# Reading the interface of a minibinder and a Streptomyces SCP domain protein

The target is an SCP domain-containing protein from Streptomyces. Its site combines a long loop and the strand that follows it, a hydrophobic patch, and an acidic edge.

Target sequence: MRGDTVPQKTLLPACAQGRFDERQSFAALAVRTGADWHDTVIKTIQKNPALRQVDRSELRDSLLEVSPAQAMDLAGLISVGSLLYGPRESLRRPDMERDACLRDILESAGSGARFYTNHGHAEDGEAADFLASSFHSNTLVGTTVDVCLIGVSNENVLVLWRFEDG

The binder has 73 residues and meets the site with two helices.

Starting binder sequence: QSNRMKLINALIQLIKVLKAIVRALKEEIIERVPDEEKAEELVKEIRKEYREIEKVLFEILQKLIEEEREKER

Modelled complex:
């Protein structure tokens, strides 16, 4: 079995430390172990009490693909304090250290990774603006709101998830 | 606590209660509807209806939060 010398589930870049408070968020990088990456997502989130209840069928039905640039916006949104209360427009300002870290995190998903989210604006396609003041989530957990970003390649599945009661 | 804050908190609780109700309805359908294809169709329809309600509630909630912040500066 090639590639089993290093555990893959904790290989996020070091800069990710402290960016995802585990009380209200979850971040993990997992080795993809089958053809259906939704199974990898479900297995990866089992260790988080807030995410254990996510239904596989609902996950598949609620996720829509986004561009890498849109994924950067979502990663920023997920890493910042509050989905309901946070100043989303502040993420539009460049922040070189933050932006470099978020890019490294997204790149950890692997070469050619595709990105998916349950954020409701994903239905707007290329026009979607995830930093807009209006907000909609096709929520997947029992908290008031949640937003995930899933990055998938042949090698890995990246899971970023924020979940809040308000 | 202001009346707007009471409404914000009530809407947060309403969303959570509705999610619990939707989950219970989906479980009841799966248990009691013997035709698995029909059960799946009913569950998808309930989820679709809930998504429309959820969207409206989030729009209202976020508008109230924005107004409360502008008042409190």
């Amino acid at each position: 079995m090639r590639g089993d010398t290093v555990p893959q589930k904790t290989l996020l870049p070091a800069c990710a430390q402290g960016r995802f408070d585990e009380r209200q968020s979850f971040a993990a990088l997992a080795v993809r172990t089958g053809a259906d990456w939704h199974d990898t997502v479900i297995k990866t989130i089992q260790k988080n009490p807030a995410l254990r209840q996510v239904d596989r069928s609902e996950l598949r039905d609620s996720l829509l693909e986004v561009s890498p640039a849109q994924a950067m916006d979502l990663a920023g949104l997920i890493s910042v304090g509050s989905l309901l209360y946070g100043p989303r427009e502040s993420l539009r300002r460049p922040d070189m250290e933050r932006d470099a870290c978020l890019r490294d995190i997204l790149e950890s998903a692997g070469s050619g990774a595709r990105f998916y989210t349950n954020h409701g604006h994903a239905e707007d396609g290329e026009a979607a603006d995830f930093l807009a003041s209006s907000f909609h989530s096709n929520t997947l957990v029992g908290t008031t709101v949640d937003v995930c970003l899933i990055g998938v390649s042949n090698e890995n599945v990246l899971v970023l998830w924020r979940f809040e009661d308000g | 606590q202001s009346n707007r804050m009471k409404l914000i908190n009530a809407l947060i609780q309403l969303i959570k209660v509705l999610k619990a109700i939707v989950r219970a309805l989906k479980e009841e359908i799966i248990e009691r509807v013997p035709d698995e294809e029909k059960a799946e169709e009913l569950v998808k329809e309930i989820r679709k209806e809930y998504r429309e309600i959820e969207k409206v509630l989030f729009e209202i909630l976020q508008k109230l939060i924005e107004e409360e912040r502008e008042k409190e500066r």

All structures and outcomes here come from modelling, so they are plausible predictions that no experiment has checked. Each candidate carries mutations in the template, the best binder so far, and is compared with it.

## The target's central loop and its flanks

Problem: Candidate 1 carries R47M, R51L, K55V and F58H. The binder's arginines form salt bridges with target Asp61 and Glu58, its Lys55 rests on target His136, and its Phe58 on target Thr139, Thr144 and Val145. What happens?

Solution: The modelled interaction gets weaker, so the starting design stays the template. Valine and histidine still reach the target, but both salt bridges vanish. Uncharged side chains probably suit the acidic edge poorly.

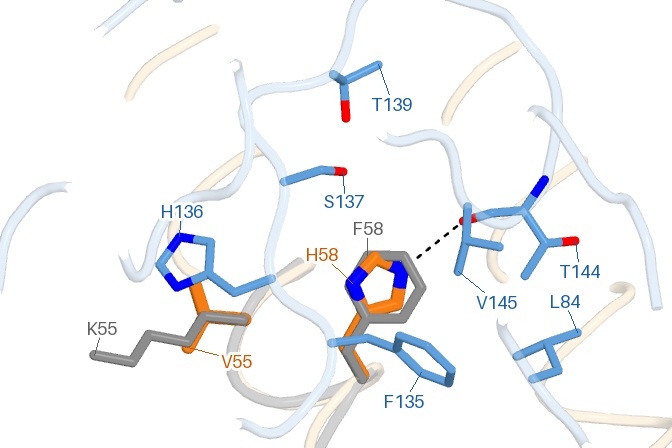
Binder mutations F58H and K55V near target Phe135, His136 and Val145, with old side chains gray, new ones orange and target residues blue. Each close-up shows one of several predicted models, with close polar atoms joined by dashes; the description keeps to bonds found in a majority of the models.

Problem: Candidate 2 makes I15D and E66L. Binder Ile15 lies against target Thr144, while binder Glu66 only grazes target Ser133. How does affinity respond?

Solution: The pair is expected to reduce affinity and is dropped. Aspartate hardly reaches Thr144, leucine finds no partner, and binder Lys19 loses hydrogen bonds. A charge may fit badly where isoleucine provided packing.

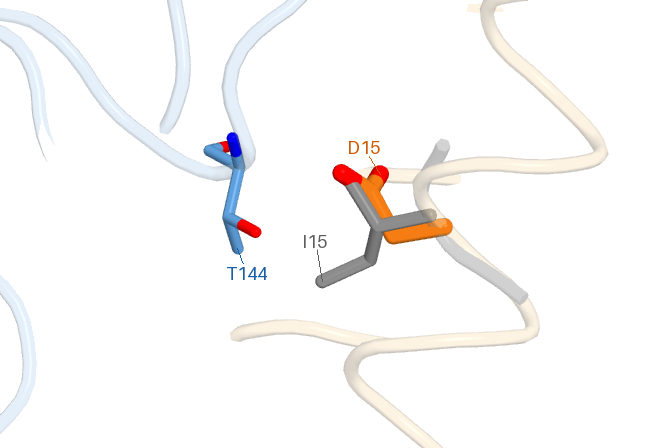
Binder mutation I15D beside target Thr144.

Problem: Binder Glu54 hydrogen-bonds to target Thr139, and binder Leu61 brushes target Leu84. What do E54K and L61Q do in candidate 3?

Solution: They are predicted to be strongly deleterious, and the template stands. No reliable binding arrangement emerges. Lysine cannot accept hydrogen bonds as glutamate does, which may contribute.

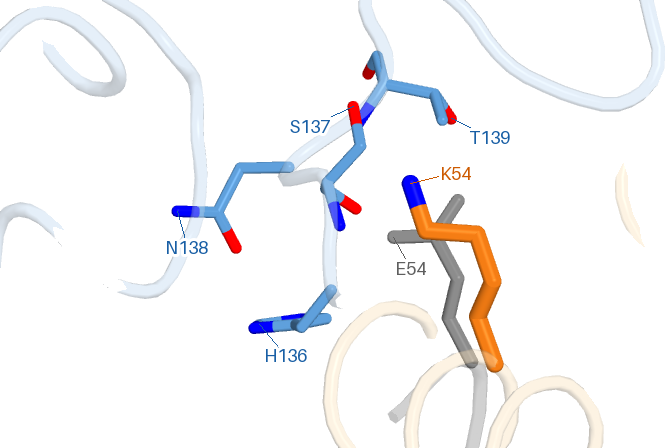
Binder mutation E54K near target Asn138 and Thr139, with the variant laid onto the earlier design's pose.

Problem: Candidate 4 has K19Q and R69K. Binder Lys19 hydrogen-bonds to target Thr139 and the backbone of Val141, Thr143 and Thr144; binder Arg69 touches target Tyr85 and bonds to its backbone. Stronger or weaker?

Solution: A much weaker binder is expected, and it is set aside. The new lysine keeps the Tyr85 bond, but glutamine holds only Thr144. The loop's backbone oxygens probably favor lysine's compact, charged tip.

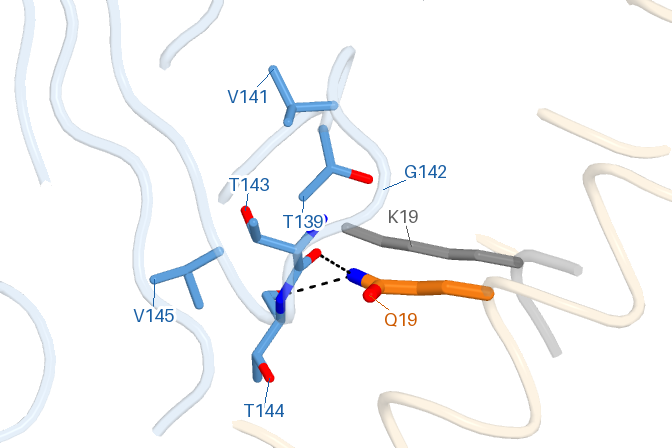
Binder mutation K19Q beside target Thr139 and Val141 through Val145.

Problem: Candidate 5 combines E54Y, at the bond to target Thr139, with I65P, where isoleucine lies on target Leu84 and Tyr85. What follows?

Solution: The modelled interaction weakens, leaving the template unchanged. Tyrosine trades the Thr139 bond for one to the target's Thr144 backbone. Proline touches only Tyr85 and may distort the binder's second helix.

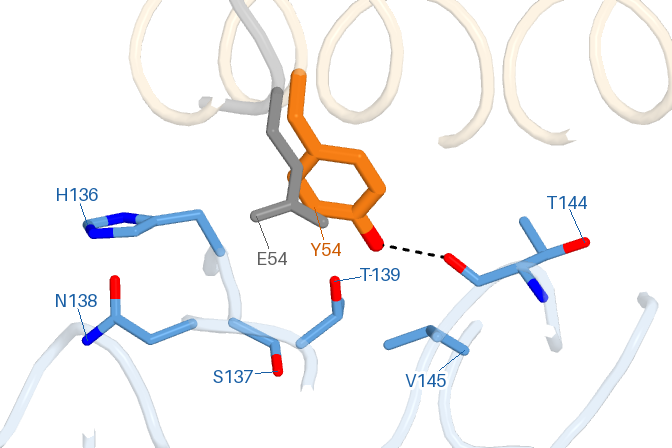
Binder mutation E54Y near target Thr139 and Thr144.

Problem: In candidate 6, K19R replaces the lysine bonded to the target loop, and F58S the ring on target Thr139, Thr144 and Val145. What is the effect?

Solution: Predicted affinity falls sharply, and neither mutation is kept. The model cannot place the binder with confidence. Serine gives up a large nonpolar surface, and arginine may not fit the lysine's niche.

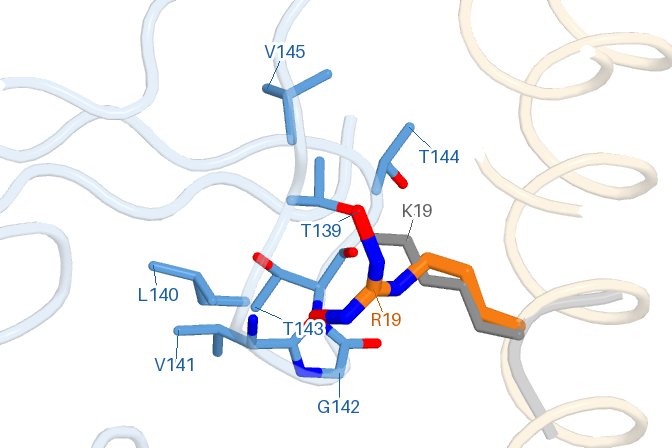
Binder mutations include K19R, shown beside target Thr139 through Val145.

## Side chains along both binder helices

Problem: Candidate 7 brings R47H, R51K, F58I and L61K. The arginines pair with target Asp61 and Glu58, the phenylalanine covers target Thr144 and Val145, and the leucine grazes target Leu84. How does it fare?

Solution: It is expected to be a weaker binder and is discarded. The binder shifts, and its Lys61 bonds to the backbone of target Gly166. Both arginine salt bridges disappear, as does that of binder Lys16 with target Asp165, which may outweigh the gains.

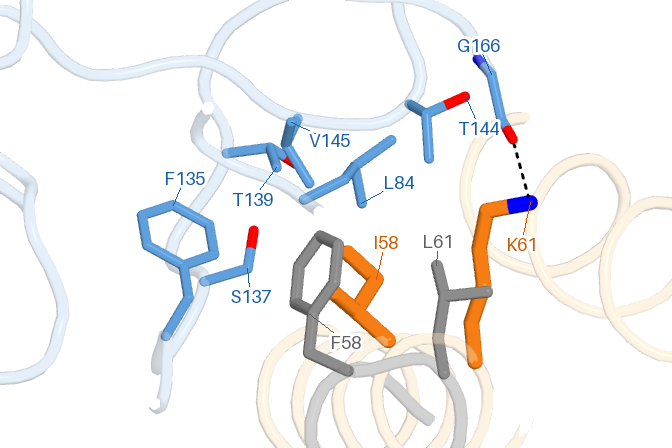
Binder mutations F58I and L61K near target Leu84, Val145 and Gly166.

Problem: Candidate 8 pairs E54K, at the bond to target Thr139, with L61T, at the light contact with target Leu84. What results?

Solution: The prediction is strongly deleterious, so the template remains. Again there is no dependable pose. The resemblance to candidate 3 casts suspicion on E54K, although both candidates also remove binder Leu61.

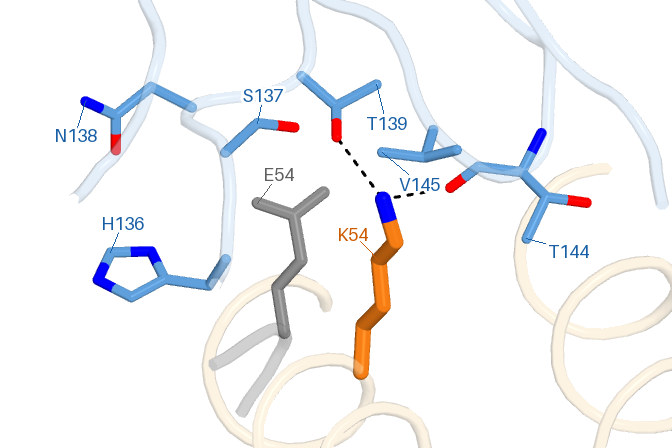
Binder mutation E54K near target His136 through Thr139.

Problem: Candidate 9 makes I15T and K19R. The isoleucine sits on target Thr144, and the lysine bonds along the target loop. What becomes of the interaction?

Solution: It gets weaker in the model, and the pair is not retained. Threonine scarcely touches Thr144, and arginine engages only target Thr139. Positive charge alone seems insufficient at binder position 19.

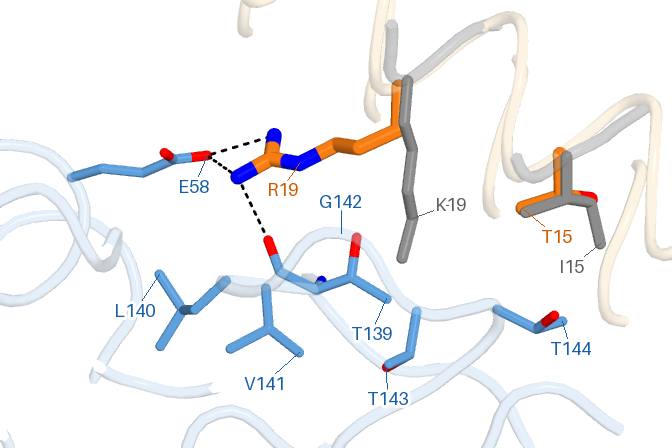
Binder mutations K19R and I15T near target Thr139 and Thr144.

Problem: Candidate 10 carries R51N, I65K, E66R and R69F. Binder Arg51 links target Glu58, Ser62, Asn138 and Thr139. Binder Ile65 and Arg69 meet target Tyr85, and binder Glu66 skims target Ser133. What is the outcome?

Solution: The set is expected to reduce affinity greatly and is rejected. Asparagine touches only target His136, lysine keeps Tyr85 but not Leu84, and binder positions 66 and 69 make no lasting contact. Losing polar links at both ends of the site is a likely cause.

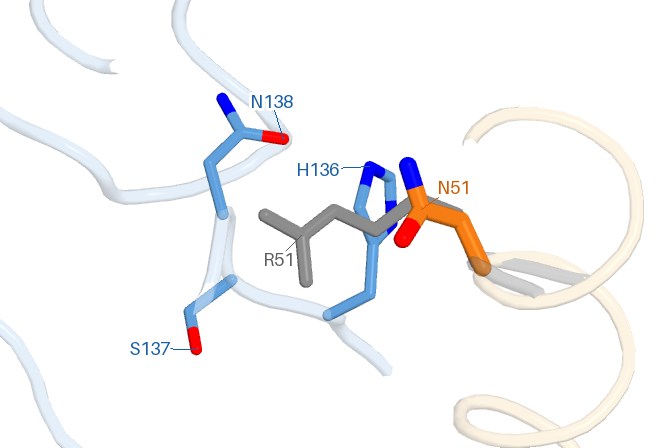
Binder mutation R51N near target His136 through Asn138, with the old binder laid onto the new pose.

Problem: Binder Lys16 forms a salt bridge with target Asp165, and binder Lys55 leans on target His136. How do K16A and K55R affect candidate 11?

Solution: Together they are predicted to be deleterious, and the template holds. Arginine gains a salt bridge with target Glu123 and a hydrogen bond to His136, but alanine loses Asp165. That lost pairing may matter more than the new one.

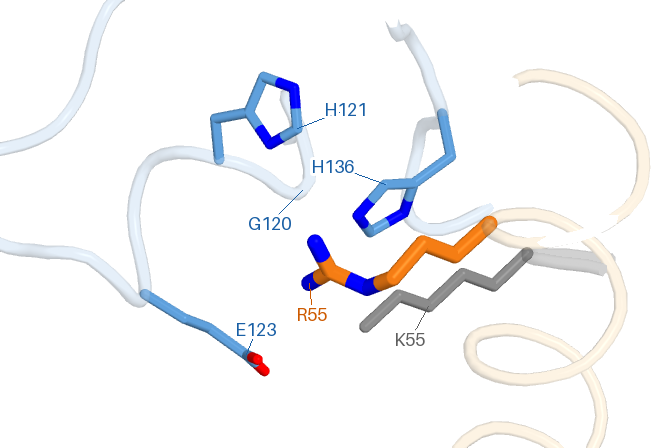
Binder mutation K55R near target Glu123 and His136.

Problem: Candidate 12 has K19P, R23K, K55F and E66W. The lysines contact the target's Thr139 loop and His136, while the arginine and glutamate lie at the fringe of the interface. What does the model suggest?

Solution: A far weaker binder is expected, so nothing carries forward. The binding position is uncertain. Proline cannot supply lysine's hydrogen bonds and may kink the first helix, though the other mutations could contribute.

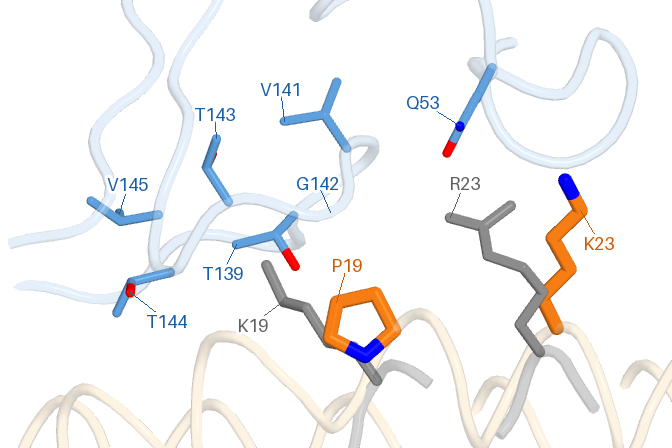
Binder mutations K19P and R23K near target Gln53 and Gly142, with the variant laid onto the earlier design's pose.

Problem: Candidate 13 combines K16S, K44I, R51K and E54K. In that order, the old residues pair with target Asp165, graze Asp61, pair with Glu58 and bond to Thr139. What is predicted?

Solution: The modelled interaction gets much weaker, and the template is unchanged. No trustworthy pose appears, as with every candidate containing E54K, but the accompanying mutations prevent singling it out.

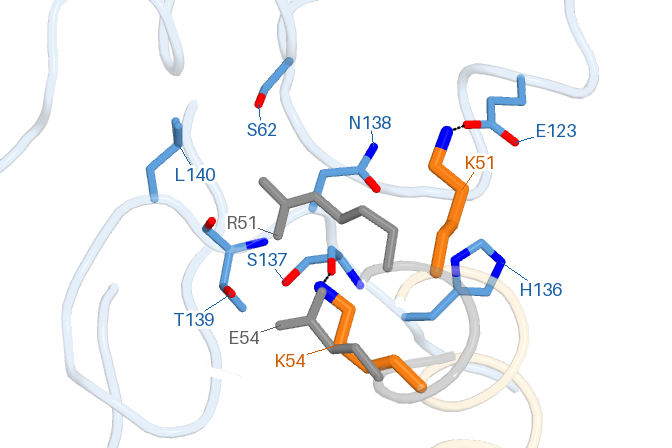
Binder mutations R51K and E54K near target Ser62, Asn138 and Thr139.

Problem: Candidate 14 makes R23D, E54H, K55V and I65K. The arginine brushes target Gln53 and Gly142; the others contact target Thr139, His136 and the Leu84–Tyr85 pair, respectively. Which way does affinity move?

Solution: It is expected to drop steeply, and the candidate is abandoned. Aspartate makes no stable contact, while the other new residues still touch their partners. Binder positions 19 and 54 both lose hydrogen bonds to Thr139, though the contacts do not fully explain so large an effect.

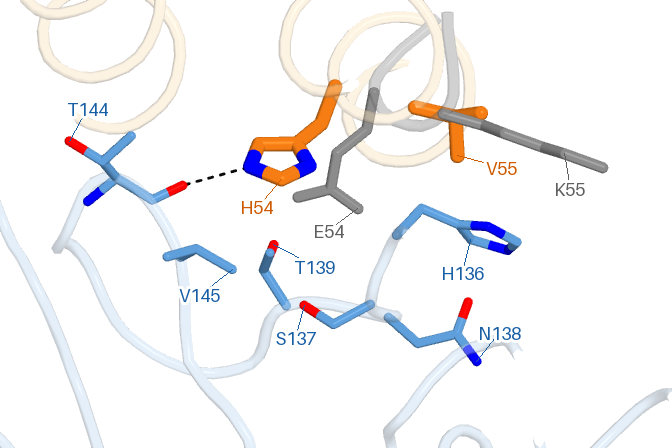
Binder mutations E54H and K55V near target His136, Thr139 and Thr144.

## The hydrophobic patch and the acidic edge

Problem: Candidate 15 carries I12A and Q62F. Binder Ile12 lies on target Thr144 and Gly166, and binder Gln62 on target Phe135. What happens?

Solution: The pair is predicted to be strongly beneficial and becomes the template. Phenylalanine spreads across target Leu84, Ser134 and Phe135, probably burying more nonpolar surface. Alanine may let the helix approach more closely, since its backbone now hydrogen-bonds to Thr144. Their separate contributions are unknown.

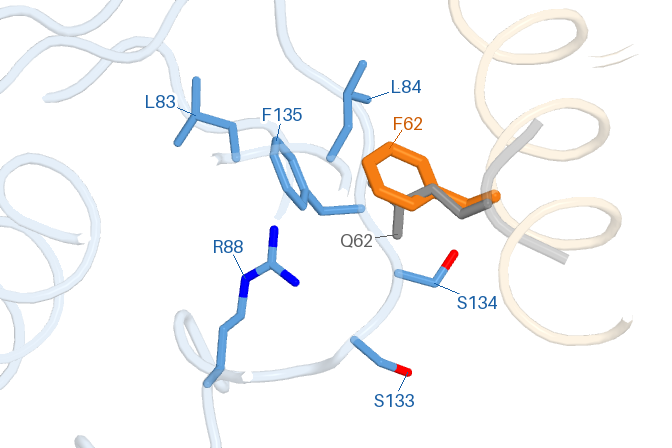
Binder mutation Q62F near target Leu84, Ser134 and Phe135.

Problem: Candidate 16 adds L7Q, K16R, K26R and I30R. The lysines pair with target Asp165 and Glu58, while the leucine and isoleucine have no steady partners. How does it compare?

Solution: The set is expected to enhance affinity, making this the new template. Binder Arg16 keeps Asp165 and adds hydrogen bonds to its backbone and to target Thr144. Binder Arg26 keeps Glu58, binder Arg30 pairs with target Asp55, and binder Gln7 stays out of contact. Arginine's reach and broad charged tip plausibly suit these acidic residues.

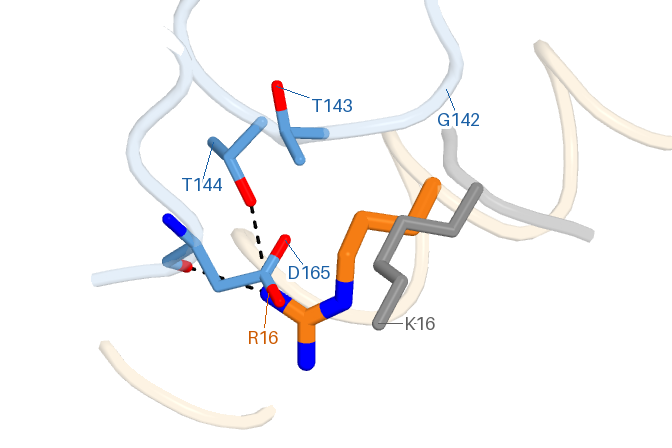
Binder mutation K16R near target Thr143, Thr144 and Asp165.

Problem: Candidate 17 makes A12L, R26K, Y50L and F58T. In that order, the old residues bond to target Thr144 through the binder backbone, pair with Glu58, rest on Thr139, and cover Phe135 and Thr144. What follows?

Solution: The modelled interaction becomes much weaker, so the template stays. Binder Leu12 touches target Leu84 and Thr144 without the backbone bond, the salt bridge at position 26 goes, and binder Leu50 loses contact. Threonine holds Phe135 but not Thr144. Added bulk at position 12 and the loss of aromatic rings may both hurt.

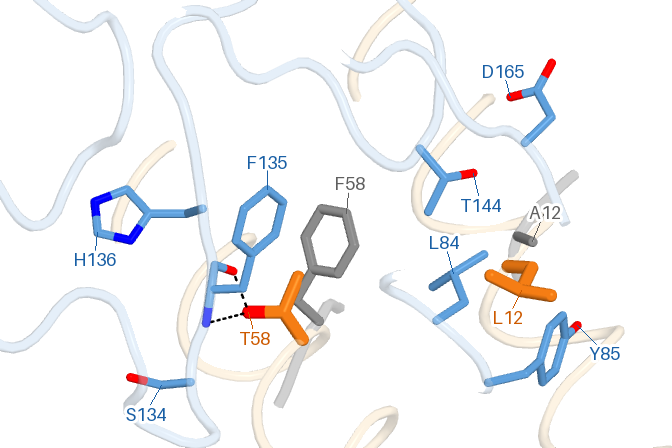
Binder mutations F58T and A12L near target Leu84, Phe135 and Thr144.

## What this target wants

Candidate 16 is the best design overall and is predicted to bind much more strongly than the start. It carries L7Q, I12A, K16R, K26R, I30R and Q62F.

Final binder sequence: QSNRMKQINALAQLIRVLKAIVRALREEIRERVPDEEKAEELVKEIRKEYREIEKVLFEILFKLIEEEREKER

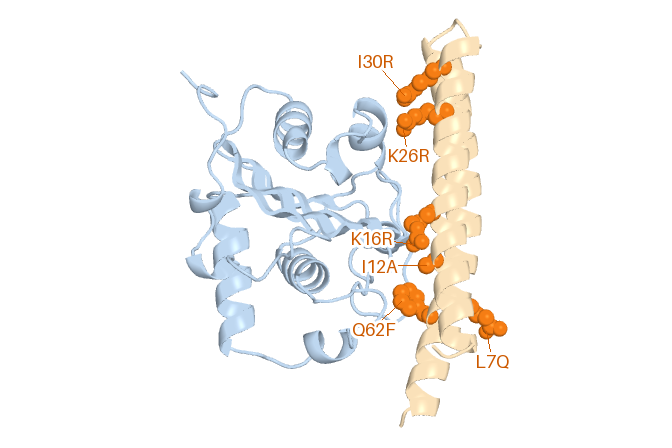
The final complex, with the target pale blue, the binder pale orange and side chains that differ from the start as orange spheres.

Mutations always came in groups, so preferences at single positions are inferences. At the target's central loop, the predictions favor binder Lys19 for backbone hydrogen bonds, with Glu54, Arg51 and Phe58 alongside. Against target Thr144, they favor a small residue at binder position 12 and isoleucine at 15.

The target's Leu84, Tyr85 and Phe135 patch appears to suit binder Phe62 and Ile65, with Arg69 bonding to the nearby backbone. The target's Asp55, Glu58, Asp61 and Asp165 favor long, positive side chains: binder Arg30, Arg26, Arg47, Lys44 and Arg16.

The predictions argue against replacing binder Lys19, even with arginine, reversing the charge at position 54, shrinking Phe58, putting proline in either helix, or removing the positive charges that face the target's acidic residues.